The starting design was an antibody Fv set against a tetratricopeptide repeat protein from Proteus mirabilis. Its heavy chain covered a helical surface that included target L61, Y68, F81 and F84, while its light chain met the loop at target K74 to D76 and the adjoining Y77 and H78. All structures and binding changes here were computed, not measured. Numbering is sequential along each chain.

Target: VKQDYHNAFLWSQKAAEQGEALAQLRLGNLYYDGQGVKQDYHNAFLWTQKAAEQGEALAQLRLGNLYYDGQGVKQDYHNAFLWFQKAAE

Starting design: VH: QVQLQQSGAELVKPGASVKLSCTPSGFTIIFFVIQWVKQRPEQGLEWIGRIILLSLSTKYDPKFQGKATITADTSSNTAYLQLSSLTSEDTAVYYCASRWLDPETDGIFEYWGQGTTVTVSS VL: DIEMTQSPSSLGVSVGEKVTMSCKSSQNLFSSSYNKNLLAWYQQKPGQSPKLLIYWASTRYSGVPDRFTGTGSGTDFTLTISSVKAEDLAVYYCQQFYDVILTFGAGTKLELK

The two are predicted to dock like this:
Amino acid sequence: VKQDYHNAFLWSQKAAEQGEALAQLRLGNLYYDGQGVKQDYHNAFLWTQKAAEQGEALAQLRLGNLYYDGQGVKQDYHNAFLWFQKAAE
Amino acid sequence: QVQLQQSGAELVKPGASVKLSCTPSGFTIIFFVIQWVKQRPEQGLEWIGRIILLSLSTKYDPKFQGKATITADTSSNTAYLQLSSLTSEDTAVYYCASRWLDPETDGIFEYWGQGTTVTVSS
Amino acid sequence: DIEMTQSPSSLGVSVGEKVTMSCKSSQNLFSSSYNKNLLAWYQQKPGQSPKLLIYWASTRYSGVPDRFTGTGSGTDFTLTISSVKAEDLAVYYCQQFYDVILTFGAGTKLELK
């Protein structure tokens, strides 16, 4: 199970670095949960942001949460509700 | 017009649990952040925590950690506050409130439920 | 958590008087992201739910009469009622929403003499 998470991280990292939006979201989630990699909210924010900027609705939802709670980014209600609104479009 | 409809009064025994509900109307649940507030008789307001209905993400004031559990059911558009291991200190009115910040204007829209009275009696 | 201290705990006033009440926070509530202070004021009349009066420290919520004015910045905030009416009998709470854990002050009770 631990090895499976680490392999998932490595595959997600490779695809995310190539610009695949769903892989960027998965990588952000792995950093957020600390699965296959040490938990890191800053990297969770950065990779989730990349996916959200590509229009991935689930990433936009998660980016909204990260701003709302100030996880890996300075807390910011304006950006939180902006991204929630984008995700609902 | 937005309204937050809360469940009815509860008379409960010490040691029991209770689950209170809060149902917004006139909004999609996706945009709501539902907050819960406790007010003991003739006391001030205490923020318990909140849920982001879009993601079901929760945050609690540390003094309610282990006492309060906030959940939501997106199919019924309802947020819940569960209080466990009830004591006389849990006797209070419990309010839900919803706040939306308009990202274009930074204007705030805020609505409060009518409150639910919980009475814990021995 | 950010501690909110309100004073006085109660006030006795006559109709038409000017009233001020204080709210102090244990931390600076100014956000450079909003260029605003993340402070709200609430009114709670007997037997009713709280009602938002002021947000961003000084912006009146929709429908709030002009006699209610919020001022202050940083850690020191004031709510002023320029000419008290009988209907203003209530408890007034400040609330910070700067932190993810929100906190209220203990309230200032306004009583008519």
């Amino acid at each position: 199970v631990k090895q499976d998470y680490h392999n998932a991280f490595l595959w997600s990292q490779k695809a995310a670095e190539q610009g695949e939006a769903l892989a960027q979201l998965r990588l952000g989630n792995l950093y957020y949960d600390g699965q296959g990699v040490k938990q890191d909210y800053h990297n969770a924010f950065l990779w989730t942001q990349k996916a959200a900027e590509q229009g991935e609705a689930l990433a936009q939802l998660r980016l909204g949460n990260l701003y709302y709670d100030g996880q890996g980014v300075k807390q910011d209600y304006h950006n939180a509700f902006l991204w929630f609104q984008k995700a609902a479009e | 017009q937005v309204q937050l409809q809360q469940s009815g009064a509860e008379l409960v025994k010490p040691g029991a649990s209770v689950k209170l509900s809060c149902t917004p109307s006139g909004f999609t649940i996706i945009f709501f952040v539902i907050q819960w507030v406790k007010q003991r008789p003739e006391q001030g307001l205490e923020w318990i925590g909140r849920i982001i209905l879009l993601s079901l993400s929760t945050k609690y004031d540390p003094k309610f950690q282990g006492k309060a559990t906030i959940t939501a059911d997106t199919s019924s558009n309802t947020a819940y506050l569960q209080l466990s291991s009830l004591t006389s200190e849990d006797t209070a009115v419990y309010y839900c409130a919803s706040r939306w910040l308009d990202p274009e204007t930074d204007g705030i829209f805020e609505y409060w439920g009518q409150g639910t009275t919980v009475t814990v009696s021995s | 958590d950010i501690e909110m201290t309100q004073s006085p705990s109660s006030l006795g006033v006559s109709v038409g008087e000017k009233v001020t009440m204080s709210c102090k926070s244990s931390q600076n509530l100014f956000s450079s992201s909003y260029n605003k202070n993340l402070l709200a004021w609430y009114q709670q009349k007997p037997g009713q739910s709280p009602k938002l009066l002021i947000y961003w420290a000084s912006t009146r919520y929709s429908g709030v009469p002009d006699r209610f004015t919020g001022t202050g910045s940083g850690t020191d905030f004031t709510l002023t009622i320029s000419s008290v009416k009988a209907e203003d009998l209530a408890v007034y709470y400040c609330q910070q929403f700067y932190d993810v854990i929100l906190t209220f002050g203990a309230g200032t009770k306004l009583e008519l003499k």

## Trial 1

Heavy-chain I30P/F31D was predicted to weaken binding. Neither CDR-H1 residue had held a steady target contact, and the variant could not be placed reliably, so the contacts left the decline unexplained.

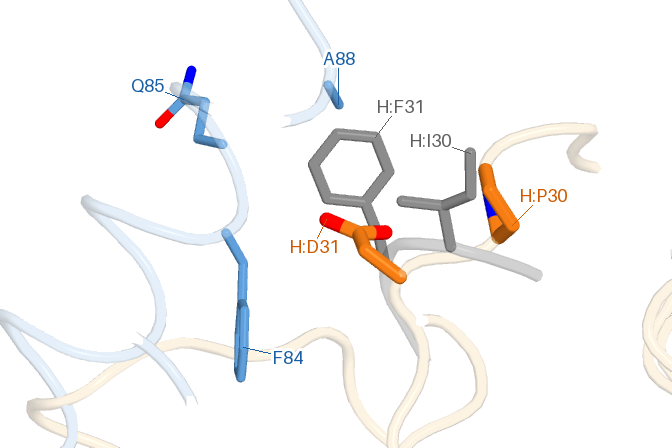
Heavy-chain I30P/F31D overlaid on the parent pose near target F84, Q85 and A88, with old side chains gray, new ones orange and target residues blue. Throughout, dashed lines are the polar contacts of just the one model drawn; a bond that most other predictions lack is treated as absent in the text.

## Trial 2

Introducing heavy-chain I52V/L54W/P103H/D106R lowered predicted affinity. In CDR-H2, I52 had rested against target Y68 and F84, and L54 against L61. In CDR-H3, P103 had touched target F81 and L82, and D106 had hydrogen-bonded to H78. No dependable pose emerged, leaving the bulkier side chains and the charge reversal as possible causes.

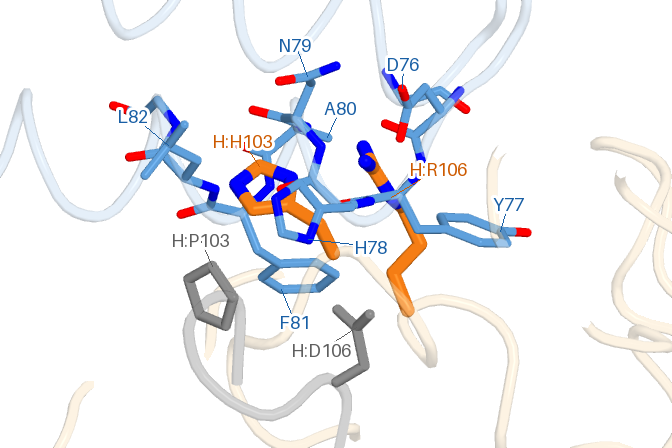
Heavy-chain P103H/D106R overlaid on the parent pose near target H78, F81 and L82.

## Trial 3

Heavy-chain L101F with light-chain Y34N greatly improved predicted affinity, and this became the parent sequence. Heavy-chain L101 had contacted target F81, whereas F101 reached Y77 too. In CDR-L1, Y34 had lain along target D76, Y77 and H78. The smaller N34 kept a hydrogen bond to the Y77 backbone and added one to Q75, while light-chain S33 gained a bond to the Q75 backbone. A compact amide plausibly suited this polar loop, though neither mutation was tested alone.

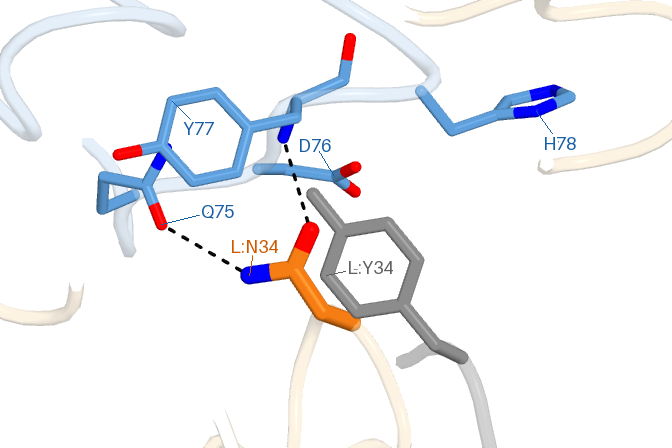
Light-chain Y34N beside target Q75, D76, Y77 and H78.

## Trial 4

In modelled binding, heavy-chain F31I/S57N/F101V with light-chain N34K was a large step back from the parent sequence. Heavy-chain I31 still made no steady contact, and N57 settled against target N65, which serine had only grazed. Heavy-chain V101 kept target Y77 but lost F81, and P103 lost F81 and its bond to H78. Light-chain K34 retained the bond to target Q75 but not to the Y77 backbone, perhaps because lysine is longer and cannot accept hydrogen bonds through its side chain.

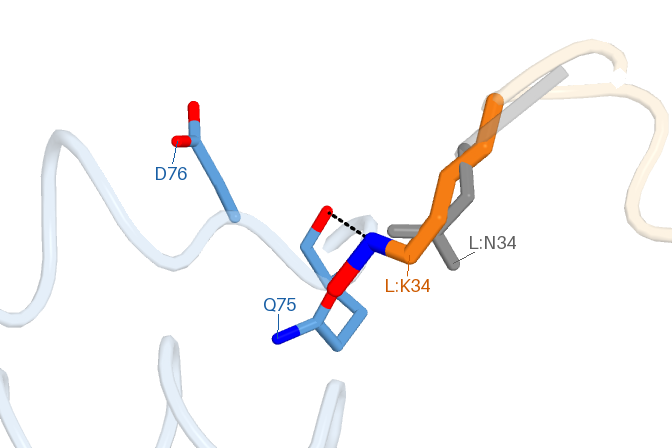
Light-chain N34K near target Q75 and D76, with the parent overlaid on the new pose.

## Trial 5

Heavy-chain F101V with light-chain N34K/F97L/V100T was predicted to weaken binding sharply. Light-chain K34 leaned on target Y77 without asparagine's hydrogen bonds. In CDR-L3, L97 lost phenylalanine's hold on target Y77, while T100 stayed against D69. Heavy-chain V101 only brushed target Y77 and F81. A looser grip around Y77 probably contributed.

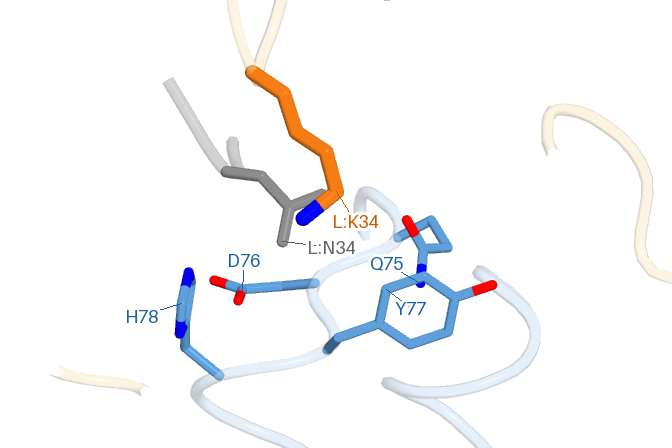
Light-chain N34K beside target Q75, D76, Y77 and H78.

## Trial 6

Introducing heavy-chain V33A/S55T lowered predicted affinity steeply. V33 had sat against target Y68 and F81, while S55 had touched L61 and hydrogen-bonded to N65. Alanine offers less nonpolar surface and threonine adds a potentially crowding methyl, but the pose was too uncertain to confirm either explanation.

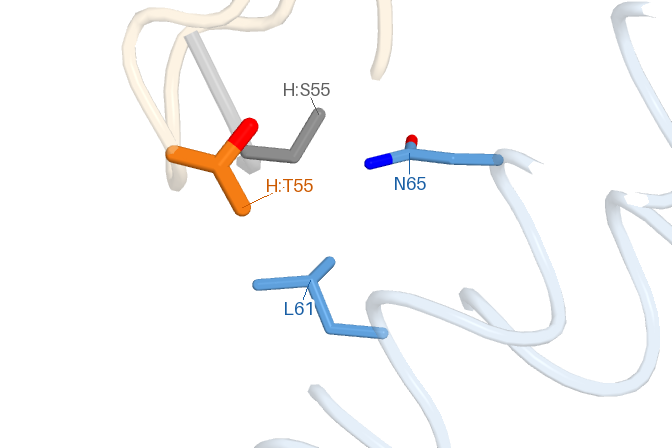
Heavy-chain S55T overlaid on the parent pose near target L61 and N65.

## Trial 7

Heavy-chain F101V alone improved predicted affinity and was carried forward. Valine kept contact with target Y77 and F81, and light-chain W56 now reached Y77, although light-chain S33 lost touch with D76. An aromatic ring was apparently not essential here. This shifted suspicion in trials 4 and 5 toward the accompanying mutations, especially their shared light-chain N34K.

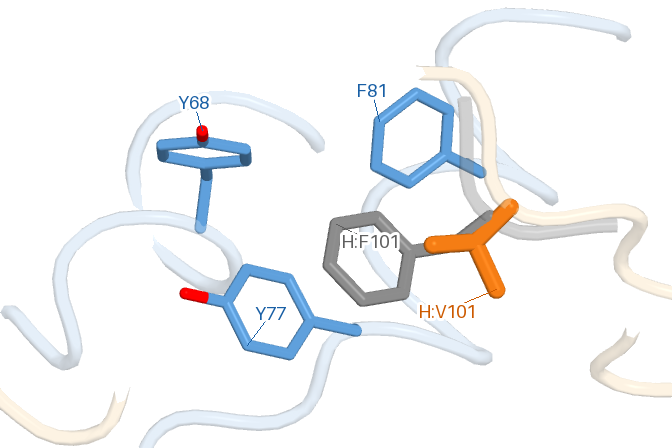
Heavy-chain F101V among target Y68, Y77 and F81.

## Trial 8

Heavy-chain I52L with light-chain N34F fell far behind the parent sequence in predicted binding. No reliable pose was found. Leucine's different branching may have fitted target Y68 and F84 less well, and a phenylalanine side chain could not supply asparagine's hydrogen bonding at Q75 and Y77.

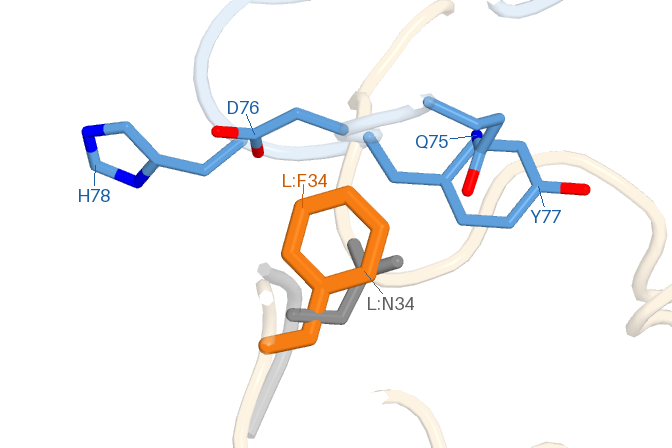
Light-chain N34F overlaid on the parent pose near target Q75 to H78.

## Trial 9

Heavy-chain V33P/S55W/S57R/V101M was expected to bind much more weakly. V33 and V101 had contacted the target's aromatic patch, S55 had bonded to target N65, and S57 had skimmed it. Replacing both serines with large residues may have crowded that helix, but the variant's placement was unresolved.

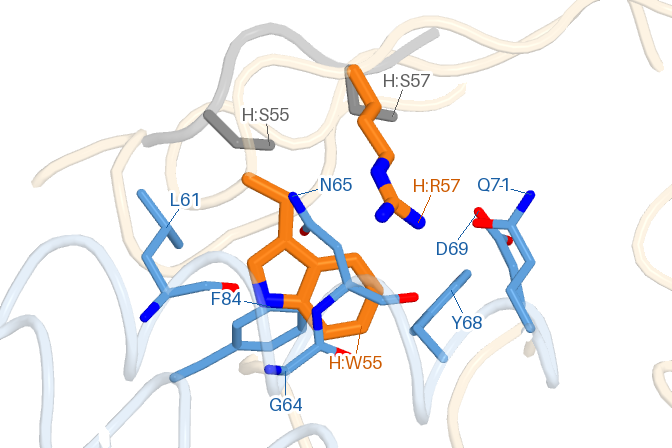
Heavy-chain S55W/S57R overlaid on the parent pose near target L61, N65, Y68 and D69.

## Trial 10

Introducing heavy-chain R50K cut predicted affinity sharply and left no trustworthy pose. R50 in CDR-H2 had formed a salt bridge with target D69. Since lysine kept the positive charge, arginine's reach and flat, hydrogen-bonding guanidinium group probably mattered as well.

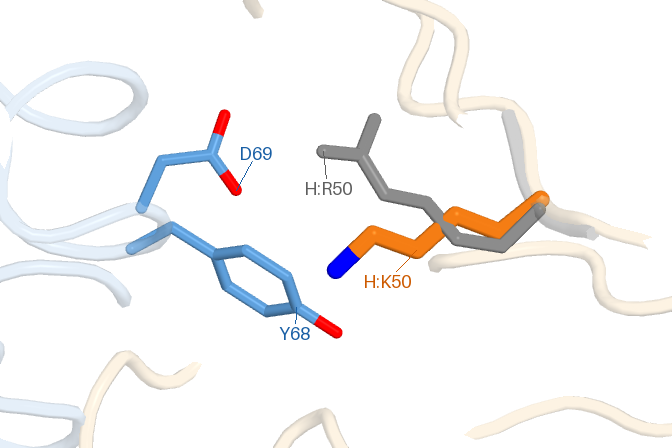
Heavy-chain R50K overlaid on the parent pose near target Y68 and D69.

## Trial 11

With heavy-chain R50N/I52V/D106T and light-chain S33Y, predicted affinity worsened greatly. The pose was uncertain, but neutral N50 could not form a salt bridge with target D69, and V52 offered less surface to Y68 and F84. Heavy-chain D106 lost its charge, and a bulky ring replaced the light-chain serine that had bonded to the target Q75 backbone. Their separate effects remained unknown.

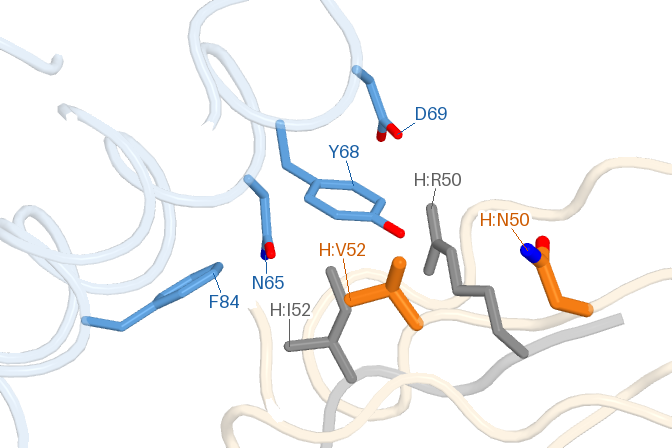
Heavy-chain R50N/I52V near target N65, Y68, D69 and F84.

## Trial 12

For computed binding, heavy-chain P103Q with light-chain S31D was a major setback from the parent sequence. P103 had nestled against target F81 and L82, its backbone bonding to H78, whereas S31 had scarcely reached Q75. Losing proline's rigidity may have unsettled CDR-H3, though no convincing pose was available to check.

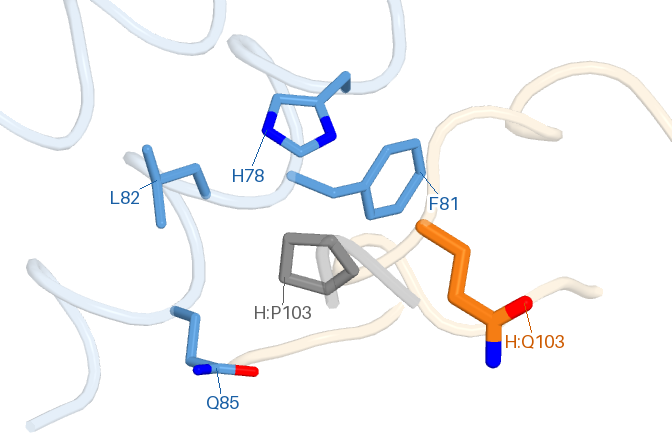
Heavy-chain P103Q overlaid on the parent pose near target H78, F81, L82 and Q85.

## Trial 13

Heavy-chain S55M/K59R with light-chain F97Y/V100A was predicted to make binding far weaker, and the variant could not be positioned reliably. Methionine removed the heavy-chain hydroxyl beside target N65, while K59 had been peripheral to D69 and Q71. The light-chain mutations added a hydroxyl to the ring against target Y77 and trimmed the side chain against D69. No single cause could be assigned.

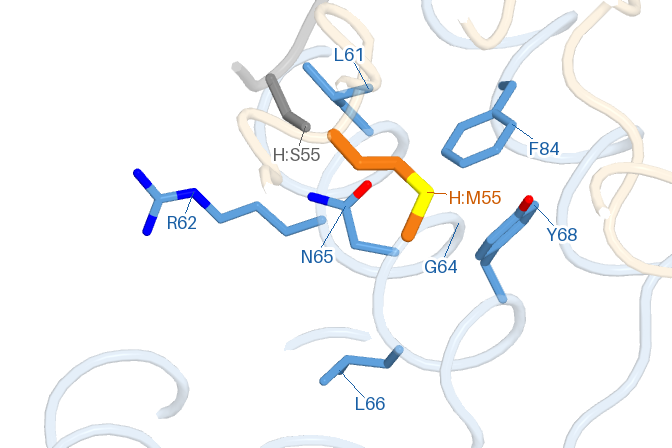
Heavy-chain S55M overlaid on the parent pose near target L61, N65, Y68 and F84.

## Trial 14

Introducing light-chain S33G/N34E reduced predicted affinity. G33 lost serine's bond to the target Q75 backbone. E34 kept the Y77 backbone bond and traded Q75 for H78, but brought a negative charge close to target D76. Light-chain W56 also lost target Y77. Repulsion and the lost contacts may have outweighed the new ones.

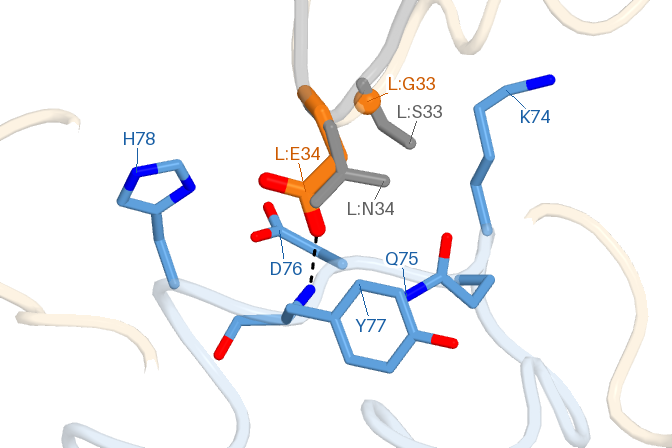
Light-chain S33G/N34E beside target K74 to H78.

## Trial 15

Heavy-chain F31D/L54V/R99F/V101F improved predicted affinity and was kept. D31 touched target F81, where phenylalanine had made no steady contact, and V54 reached F84 as well as L61. R99 had only grazed target F81, but F99 lay against both Y77 and F81, and F101 added H78 to valine's contacts. Heavy-chain I30 and P103 gained target contacts, while F32 lost F84 and V33 lost F81. Fuller coverage of the aromatic patch was a plausible reason. Because F31D had appeared in a poorer variant and V101F reversed an earlier gain, their value may have depended on context.

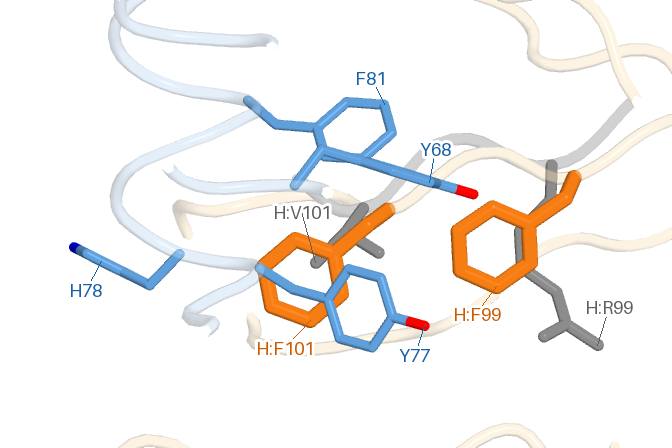
Heavy-chain R99F/V101F among target Y68, Y77, H78 and F81.

## The resulting design

The best design came from trial 15 and carried heavy-chain F31D/L54V/R99F/L101F and light-chain Y34N. It was predicted to bind far better than the start, with a confidently modelled interface.

Final design: VH: QVQLQQSGAELVKPGASVKLSCTPSGFTIIDFVIQWVKQRPEQGLEWIGRIILVSLSTKYDPKFQGKATITADTSSNTAYLQLSSLTSEDTAVYYCASFWFDPETDGIFEYWGQGTTVTVSS VL: DIEMTQSPSSLGVSVGEKVTMSCKSSQNLFSSSNNKNLLAWYQQKPGQSPKLLIYWASTRYSGVPDRFTGTGSGTDFTLTISSVKAEDLAVYYCQQFYDVILTFGAGTKLELK

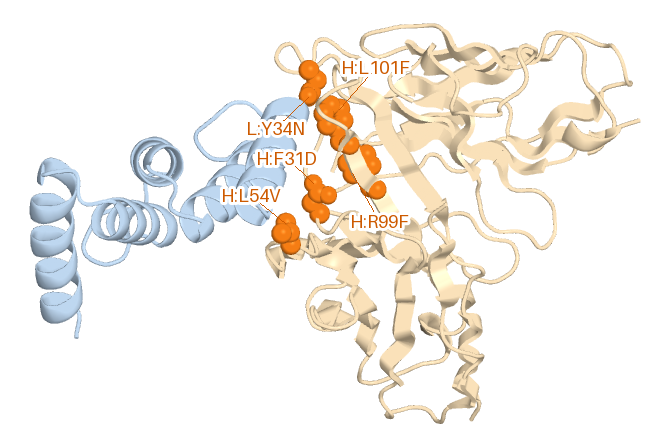
The final complex, with the target pale blue, the binder pale orange and side chains differing from the start as orange spheres.

## What this target wants

The predictions favored nonpolar cover for target Y77 and F81, supplied by heavy-chain F99, W100, F101 and P103 and light-chain W56 and F97. Valine also served at heavy-chain 101, depending on context. Around target L61, Y68 and F84, they favored branched aliphatic side chains, namely heavy-chain V33, I52 and V54.

The favored polar partners were heavy-chain R50 for target D69, a small hydroxyl at heavy-chain 55 for target N65, and the small, neutral light-chain S33 and N34 for target Q75 and the Y77 backbone.

The predictions argued most directly against replacing heavy-chain R50, even with lysine. They also disfavored charged or aromatic residues at light-chain 34, larger residues at heavy-chain 55, and replacements of heavy-chain V33, I52 or P103, although those warnings all came from combined mutations.